# A minibinder against a chagasin domain protein

The surface covered by this binder was built mostly from strands and loops, with aromatic, aliphatic and charged side chains lying close together. It belonged to a proteinase inhibitor I42 chagasin domain-containing protein from Chloroflexota.

The target sequence: MPGSVWRITSPKANETLDGVLPIVGTADFRPEDVQFYKFELGMPRADNPNEFDWVTLGETRNTPVINGQMEWLYANGLPPGTYILRLILVQWDGNYVGQPYEVAFTIAR

The starting minibinder, 80 residues long: MEEEYRLGDLRIIAFEEDGERVLEVKDEEGDVTIDAYLTPDGRWFLVGELKGVWEVRIVPEEKLEEVLLEMVEELRERAR

Modelled complex:
């Protein structure tokens, strides 16, 4: 567990977003410990906004990144609501390293 | 200026919004909607919807048509 670092530094928690935004942060790990990292986007459900439909955002990746862009978020395409963006490191046995790093954000129109 | 064409049973309308290229995709019945936005790195950010069920993907240009067809089927399965 120790020795892996994962966080999202942009977007920041609880921001209202629009436009096309780089997802910036860190996914630093040893290849023998982590198979890949991925992003998930929690889409609020229309019938219950306290529940989320989780979708994988983009491809899985296995090259570490330190304080750099990892993916794109096209906020203009998302309907109004509160979303959760996750960064997840996945080990070779399929388990997560620790817990996902989560950032909540809002789309307002 | 809009251009319209087909991909199998899907209607695709291509246009530009705020200097960005957009595709709006609908199935034959008009129930499924997928919007595709071109990212700065040349991939497509896809947002699809059917009856309150949503799907989002980012795919390279060469996979766009394959994924559009797949997303329609996935939305129909999940929205049943």
């Amino acid at each position: 567990m120790p020795g892996s670092v994962w966080r999202i530094t942009s977007p920041k928690a609880n921001e209202t977003l629009d436009g096309v935004l780089p997802i910036v942060g860190t996914a630093d790990f040893r290849p023998e410990d982590v198979q890949f990292y991925k992003f998930e986007l929690g889409m609020p459900r229309a019938d219950n906004p306290n529940e989320f439909d989780w979708v994988t955002l983009g491809e899985t990746r296995n090259t570490p990144v330190i304080n750099g862009q990892m993916e794109w978020l096209y906020a203009n395409g998302l309907p109004p609501g509160t979303y959760i963006l996750r960064l997840i490191l996945v080990q070779w046995d399929g388990n997560y390293v620790g817990q996902p790093y989560e950032v909540a954000f809002t789309i307002a129109r | 200026m809009e251009e319209e064409y087909r991909l199998g049973d899907l209607r695709i309308i291509a246009f530009e919004e705020d200097g960005e290229r957009v595709l709006e995709v609908k199935d034959e019945e008009g129930d499924v909607t997928i919007d595709a936005y071109l990212t700065p790195d040349g991939r497509w950010f896809l947002v699809g919807e059917l009856k309150g069920v949503w799907e989002v993907r980012i795919v390279p240009e060469e996979k766009l048509e394959e994924v559009l067809l797949e997303m329609v089927e996935e939305l129909r399965e999940r929205a049943r």

All the structures and outcomes here were computed rather than measured, so real binding may differ.

At the start, binder Y37, F45 and V47 lay over a patch formed by target L57, L73, Y74 and G77, while binder T39, P40 and D41 gathered around target W72. On the binder's sixth strand, W54 and V56 met target M43, and I58 met target L57. Salt bridges joined binder R43 to target E71 and binder R78 to target D53. Each design made one mutation in the running best and was compared with it.

## The binder's helix and sheet

The first design, V67A, left predicted binding about the same. Neither valine nor alanine at this position in the binder's helix made steady contact with the target, which probably explains the indifference. The starting sequence remained the running best.

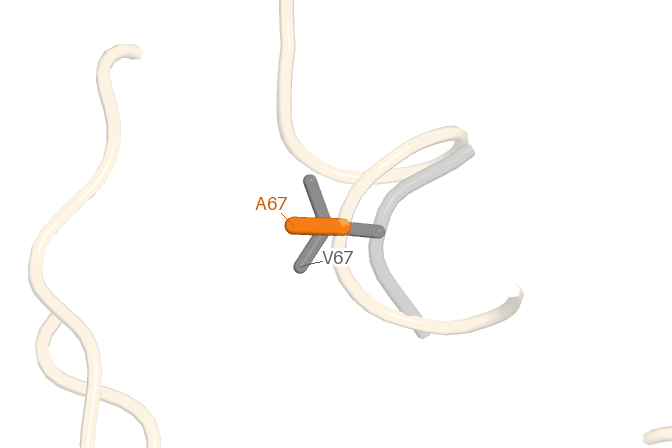
Binder V67A, with the old side chain gray and the new one orange; target residues, blue in close-ups, are too distant to appear here. The close-ups each come from a single predicted structure, whose polar contacts are dashed; the description keeps to bonds found in a majority of the models.

F45D, on the fifth strand, made predicted binding much weaker. The phenylalanine had nestled against target L57, L73 and Y74, whereas with aspartate the binder could not be placed reliably. A small charged group is probably a poor substitute for a ring on such a nonpolar patch.

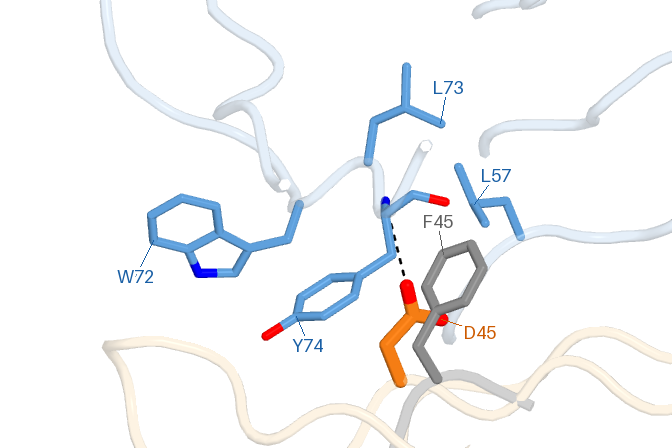
Binder F45D with target L57, W72, L73 and Y74.

With V53R, on the sixth strand, the design was expected to be a much stronger binder, and it became the running best. The valine had had no steady partner. Arginine lay against target R45 and D53 and formed a salt bridge with the aspartate, apparently outweighing the nearby positive charge of R45.

Hydrogen bonds appeared around it too: from the backbone of binder G52 to that of target A46, from binder W54 to the backbone of target P44, and from the backbone of binder W54 to target D53. The arginine seemed to fasten this whole stretch, although binder E20 and V47 eased away from target Y74 and G77, respectively.

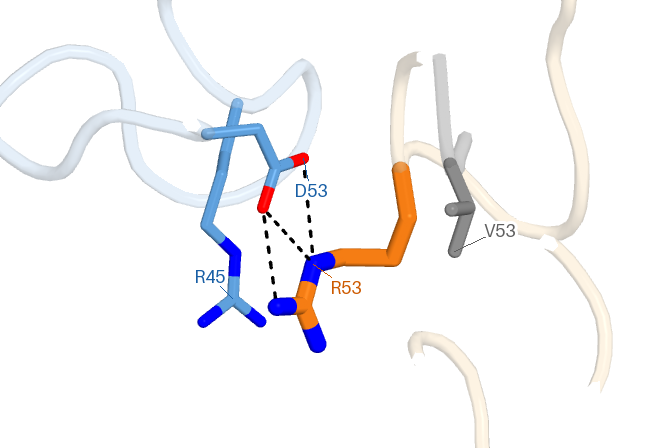
Binder V53R with target R45 and D53.

## The fourth and sixth strands

Predicted binding was much weaker after L38A, on the fourth strand. Leucine and alanine both only grazed target Y74, though binder D41 lost its contact with target W72. The direct contacts explain little, and the leucine may have supported the binder's own fold.

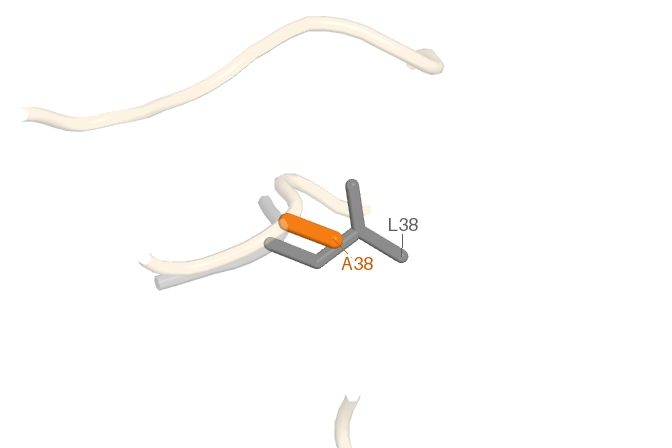
Binder L38A, with no target residue near enough to be drawn.

Reversing a charge with R53E gave much weaker predicted binding. In place of the salt bridge, glutamate set a negative charge beside target D53, which probably repelled it. The neighbouring hydrogen bonds to target A46 and P44 disappeared as well.

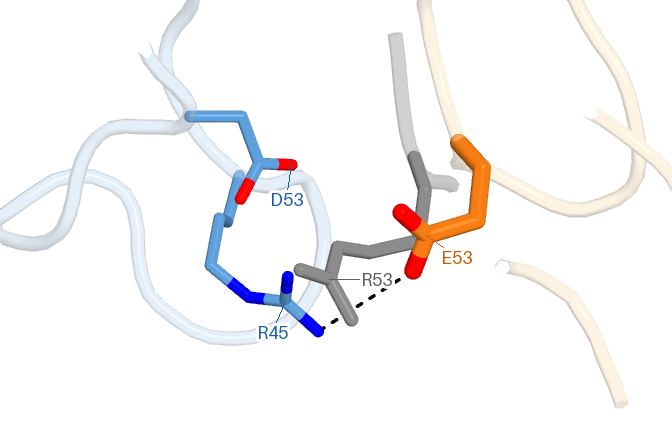
Binder R53E with target R45 and D53.

Further along the sixth strand, E55I was expected to make a much weaker binder. Isoleucine rested against target V55, just as glutamate had. Binder R78 gained a salt bridge to target D53 and a hydrogen bond to the backbone of target W54, but binder W54 lost its bond to target P44, and binder V56 left target V55. The branched side chain may have shifted how the strand sat.

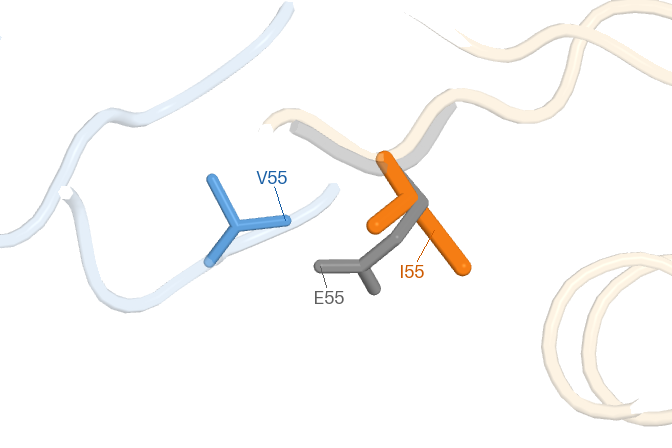
Binder E55I with target V55.

Back on the fourth strand, Y37M weakened predicted binding greatly. Methionine still reached the tyrosine's partners, target Y74 and G77, so the contacts alone offer no explanation. A flat, rigid ring may fit there better than a flexible chain.

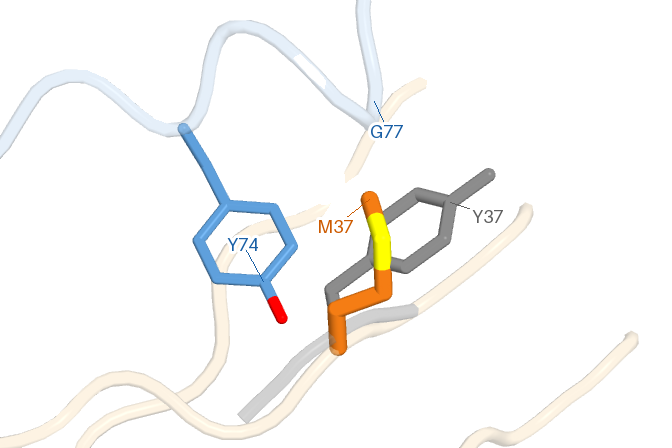
Binder Y37M with target Y74 and G77.

The R53L design was expected to be a far weaker binder. Leucine held no steady contact where arginine had met target R45 and D53, and the nearby hydrogen bonds to target A46, P44 and D53 were gone. Like the original valine, it offered the aspartate no complementary charge.

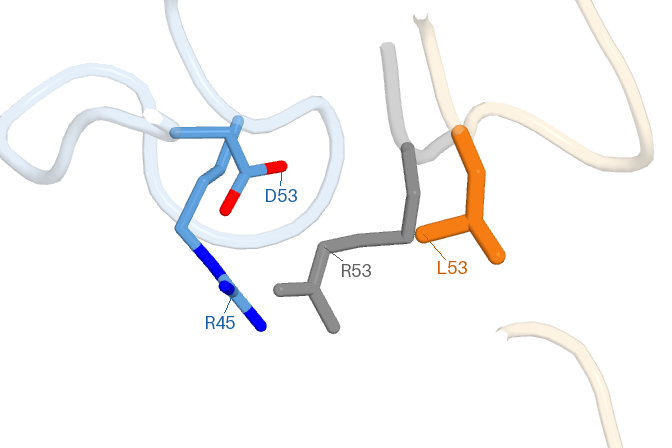
Binder R53L with target R45 and D53.

## Around target D53 and target Y74

In the binder's helix, R78L made predicted binding much weaker. In the running best, this arginine only brushed target D53, W54 and V55, and leucine had no lasting contact at all. Yet the binder's hydrogen bonds to target A46 and P44 vanished, suggesting that even a lightly engaged residue can help hold the sixth strand in place.

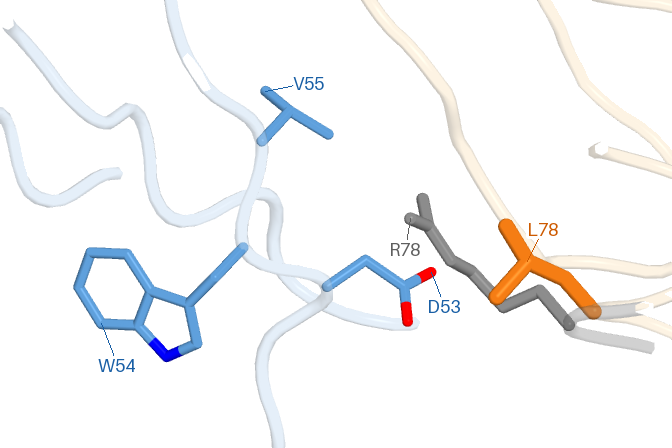
Binder R78L with target D53, W54 and V55.

Adding a hydroxyl through F45Y led to much weaker predicted binding. Tyrosine kept target L57 and Y74 but lost L73, and binder D41 came away from target W72. New contacts from binder L38 and T39 to target Y74 did not compensate. The patch probably had little tolerance for a polar tip on the ring.

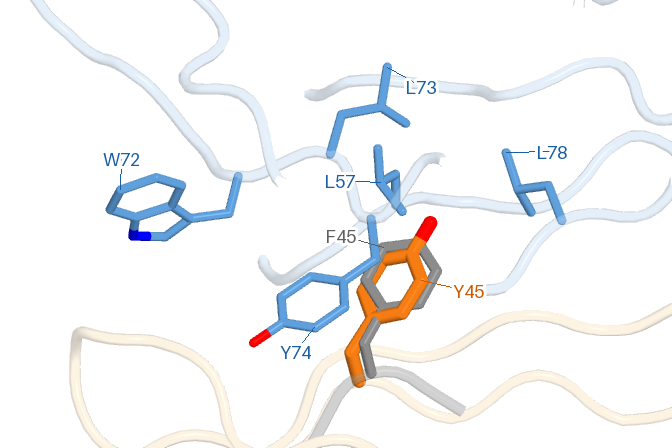
Binder F45Y with target L57, W72, L73, Y74 and L78.

With R78N, predicted binding was far weaker. Asparagine gave up the arginine's light contact with target D53, W54 and V55, and the backbone bond between binder G52 and target A46 was lost. Taken with the leucine result, this suggested a need for length, positive charge or both.

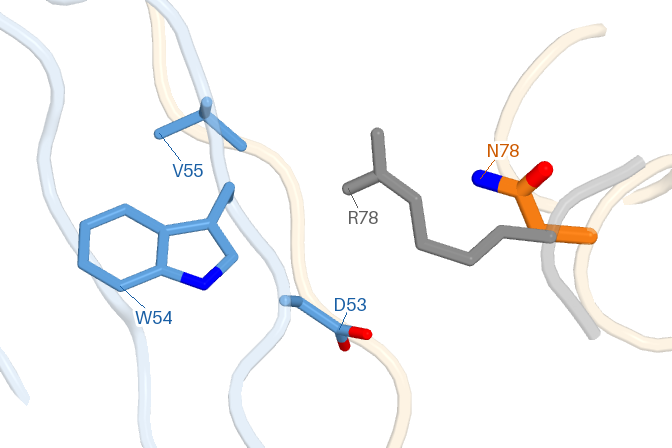
Binder R78N with target D53, W54 and V55.

R53W produced a design expected to bind much more weakly. Tryptophan leaned on target D53 but could not replace the salt bridge, and the hydrogen bonds to target A46 and P44 dropped out. Bulk alone was apparently insufficient.

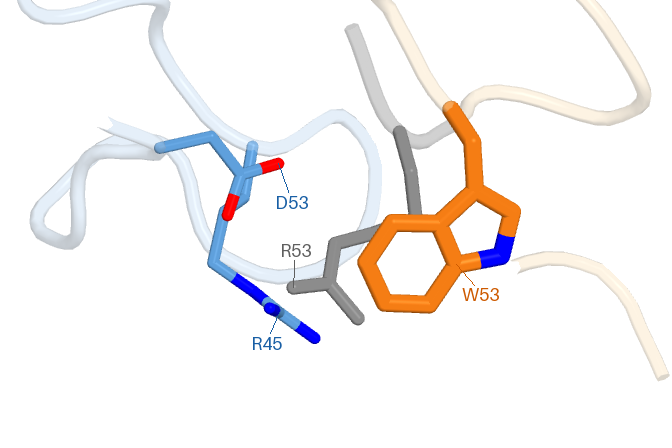
Binder R53W with target R45 and D53.

R53Y left predicted binding much weaker too. Tyrosine merely skimmed target R45 and D53, and binder G52 and W54 lost their hydrogen bonds to the target. Binder R78 picked up a salt bridge with target D53, but a bridge from the helix did not seem to substitute for one from the strand.

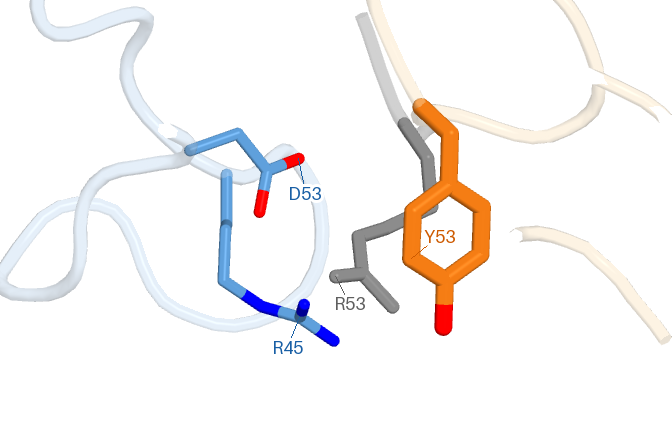
Binder R53Y with target R45 and D53.

## The nonpolar patch around target L73 and Y74

The design carrying F45I was expected to be a much weaker binder. Of the phenylalanine's target partners, isoleucine kept Y74 and lost L57 and L73, while binder D41 again left target W72. Being hydrophobic was apparently not enough without the ring's reach across the patch.

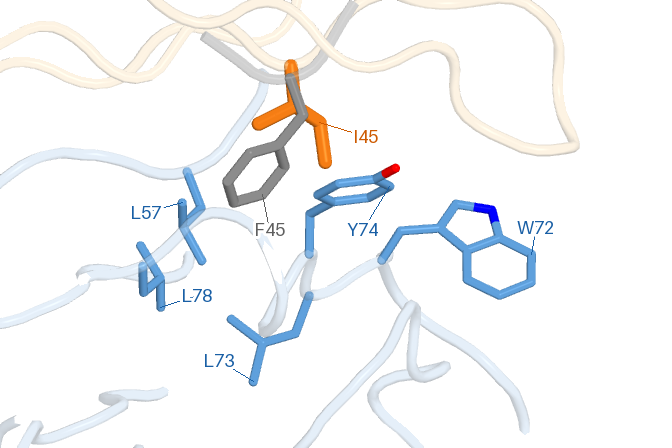
Binder F45I with target L57, W72, L73, Y74 and L78.

Y37D sharply weakened predicted binding. Aspartate stayed against target Y74 but no longer covered G77, and binder F45 slipped off target L73. Together with the methionine result, this pointed toward a preference for a broad aromatic side chain.

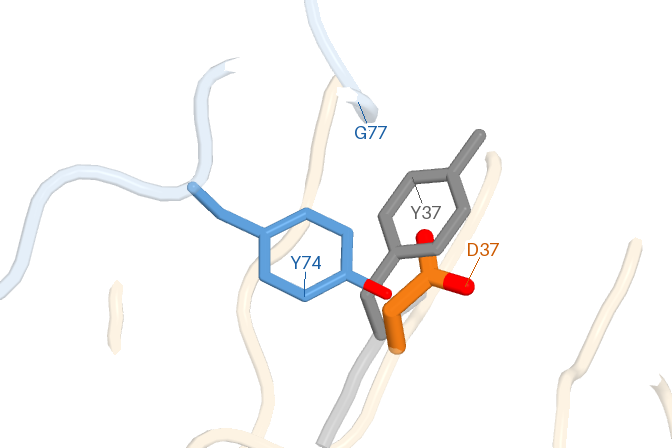
Binder Y37D with target Y74 and G77.

On the fifth strand, V47L gave much weaker predicted binding. Valine had sat lightly by target M43, G77, L78 and P79, and leucine pressed more closely on M43 and L78. However, binder F45 lost target L57 and L73, and binder D41 lost target W72. The larger residue may have propped the sheet away from the target, gaining contact at its neighbours' expense.

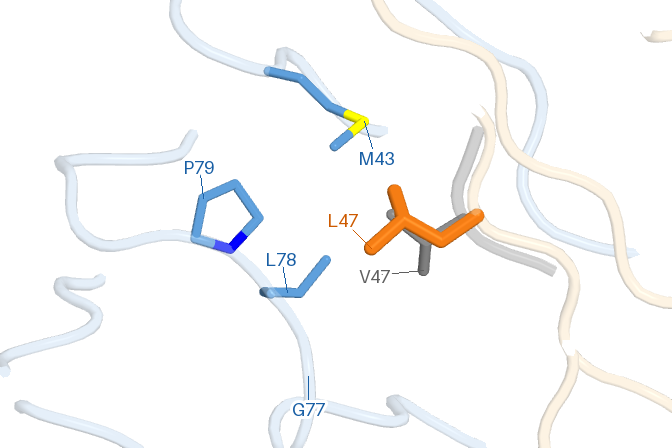
Binder V47L with target M43, G77, L78 and P79.

## The sixth strand beside target D53 and V55

E55D made predicted binding stronger, and this design, which also carried V53R, became the running best. Glutamate had rested on target V55, whereas the shorter aspartate only grazed it, and binder V56 lost contact with it. Binder R78 gained a salt bridge to target D53 and a hydrogen bond to the backbone of target W54.

We saw those same R78 gains with E55I, so they cannot be the whole explanation. Here, though, the bond from binder W54 to target P44 survived. Aspartate may have let the helix engage without unsettling the strand.

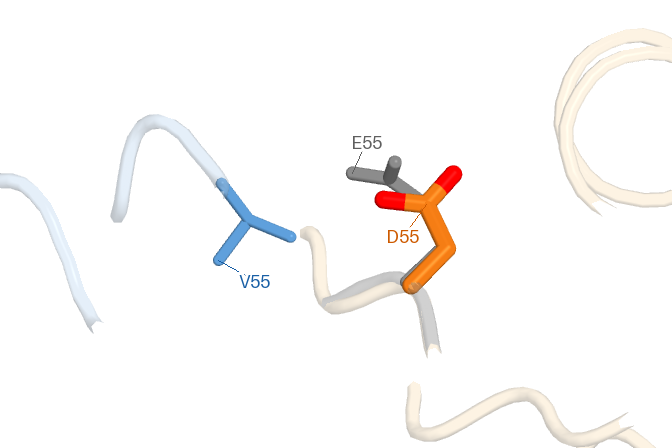
Binder E55D with target V55.

Against this running best, R53K was expected to give a much weaker binder. Lysine kept a positive charge near target R45 but lacked the arginine's close fit and its salt bridge to target D53. The hydrogen bonds from binder G52 and W54 were lost, and a regained bond from binder E20 to target Y74 did not make up for them. Arginine's flat, far-reaching guanidinium group probably mattered beyond its charge.

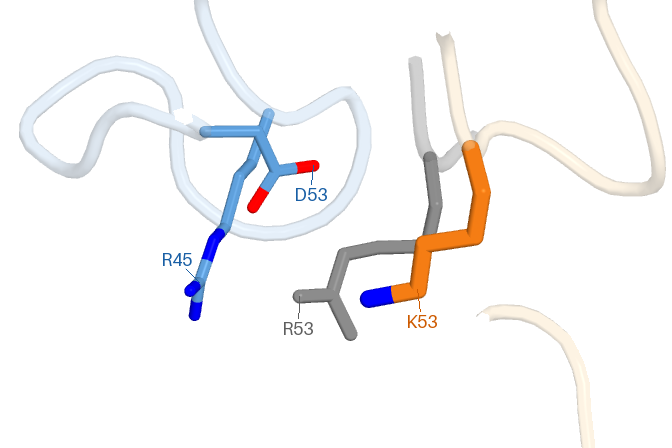
Binder R53K with target R45 and D53.

## The whole interface

The best design overall carried V53R and E55D. Its interface was modelled with confidence, and its predicted binding was much stronger than that of the starting design.

Its sequence: MEEEYRLGDLRIIAFEEDGERVLEVKDEEGDVTIDAYLTPDGRWFLVGELKGRWDVRIVPEEKLEEVLLEMVEELRERAR

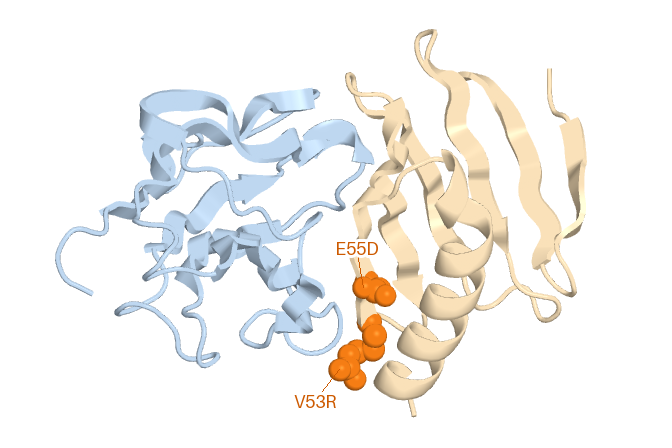
The final complex, with the target pale blue, the binder pale orange and the side chains changed by V53R and E55D as orange spheres.

So what did this target want from a binder? Beside target D53, the predictions favored arginine at binder position 53, accompanied by hydrogen bonds from binder G52 and W54. They also favored a short aspartate at binder position 55 and arginine at 78. On the nonpolar patch, they favored binder F45 spanning target L57, L73 and Y74, binder Y37 over target Y74 and G77, and a compact valine at binder position 47, with leucine retained at 38.

The binder's contacts from T39, P40 and D41 to target W72, from R43 to target E71, from V56 to target M43 and from I58 to target L57 completed the interface, although those positions were never varied.

The predictions argued against acidic residues on the nonpolar patch, a hydroxyl or a smaller side chain at binder position 45, extra bulk at 47 and isoleucine at 55. They also disfavored every replacement tried for binder R53 and R78, including a change as conservative as lysine at 53.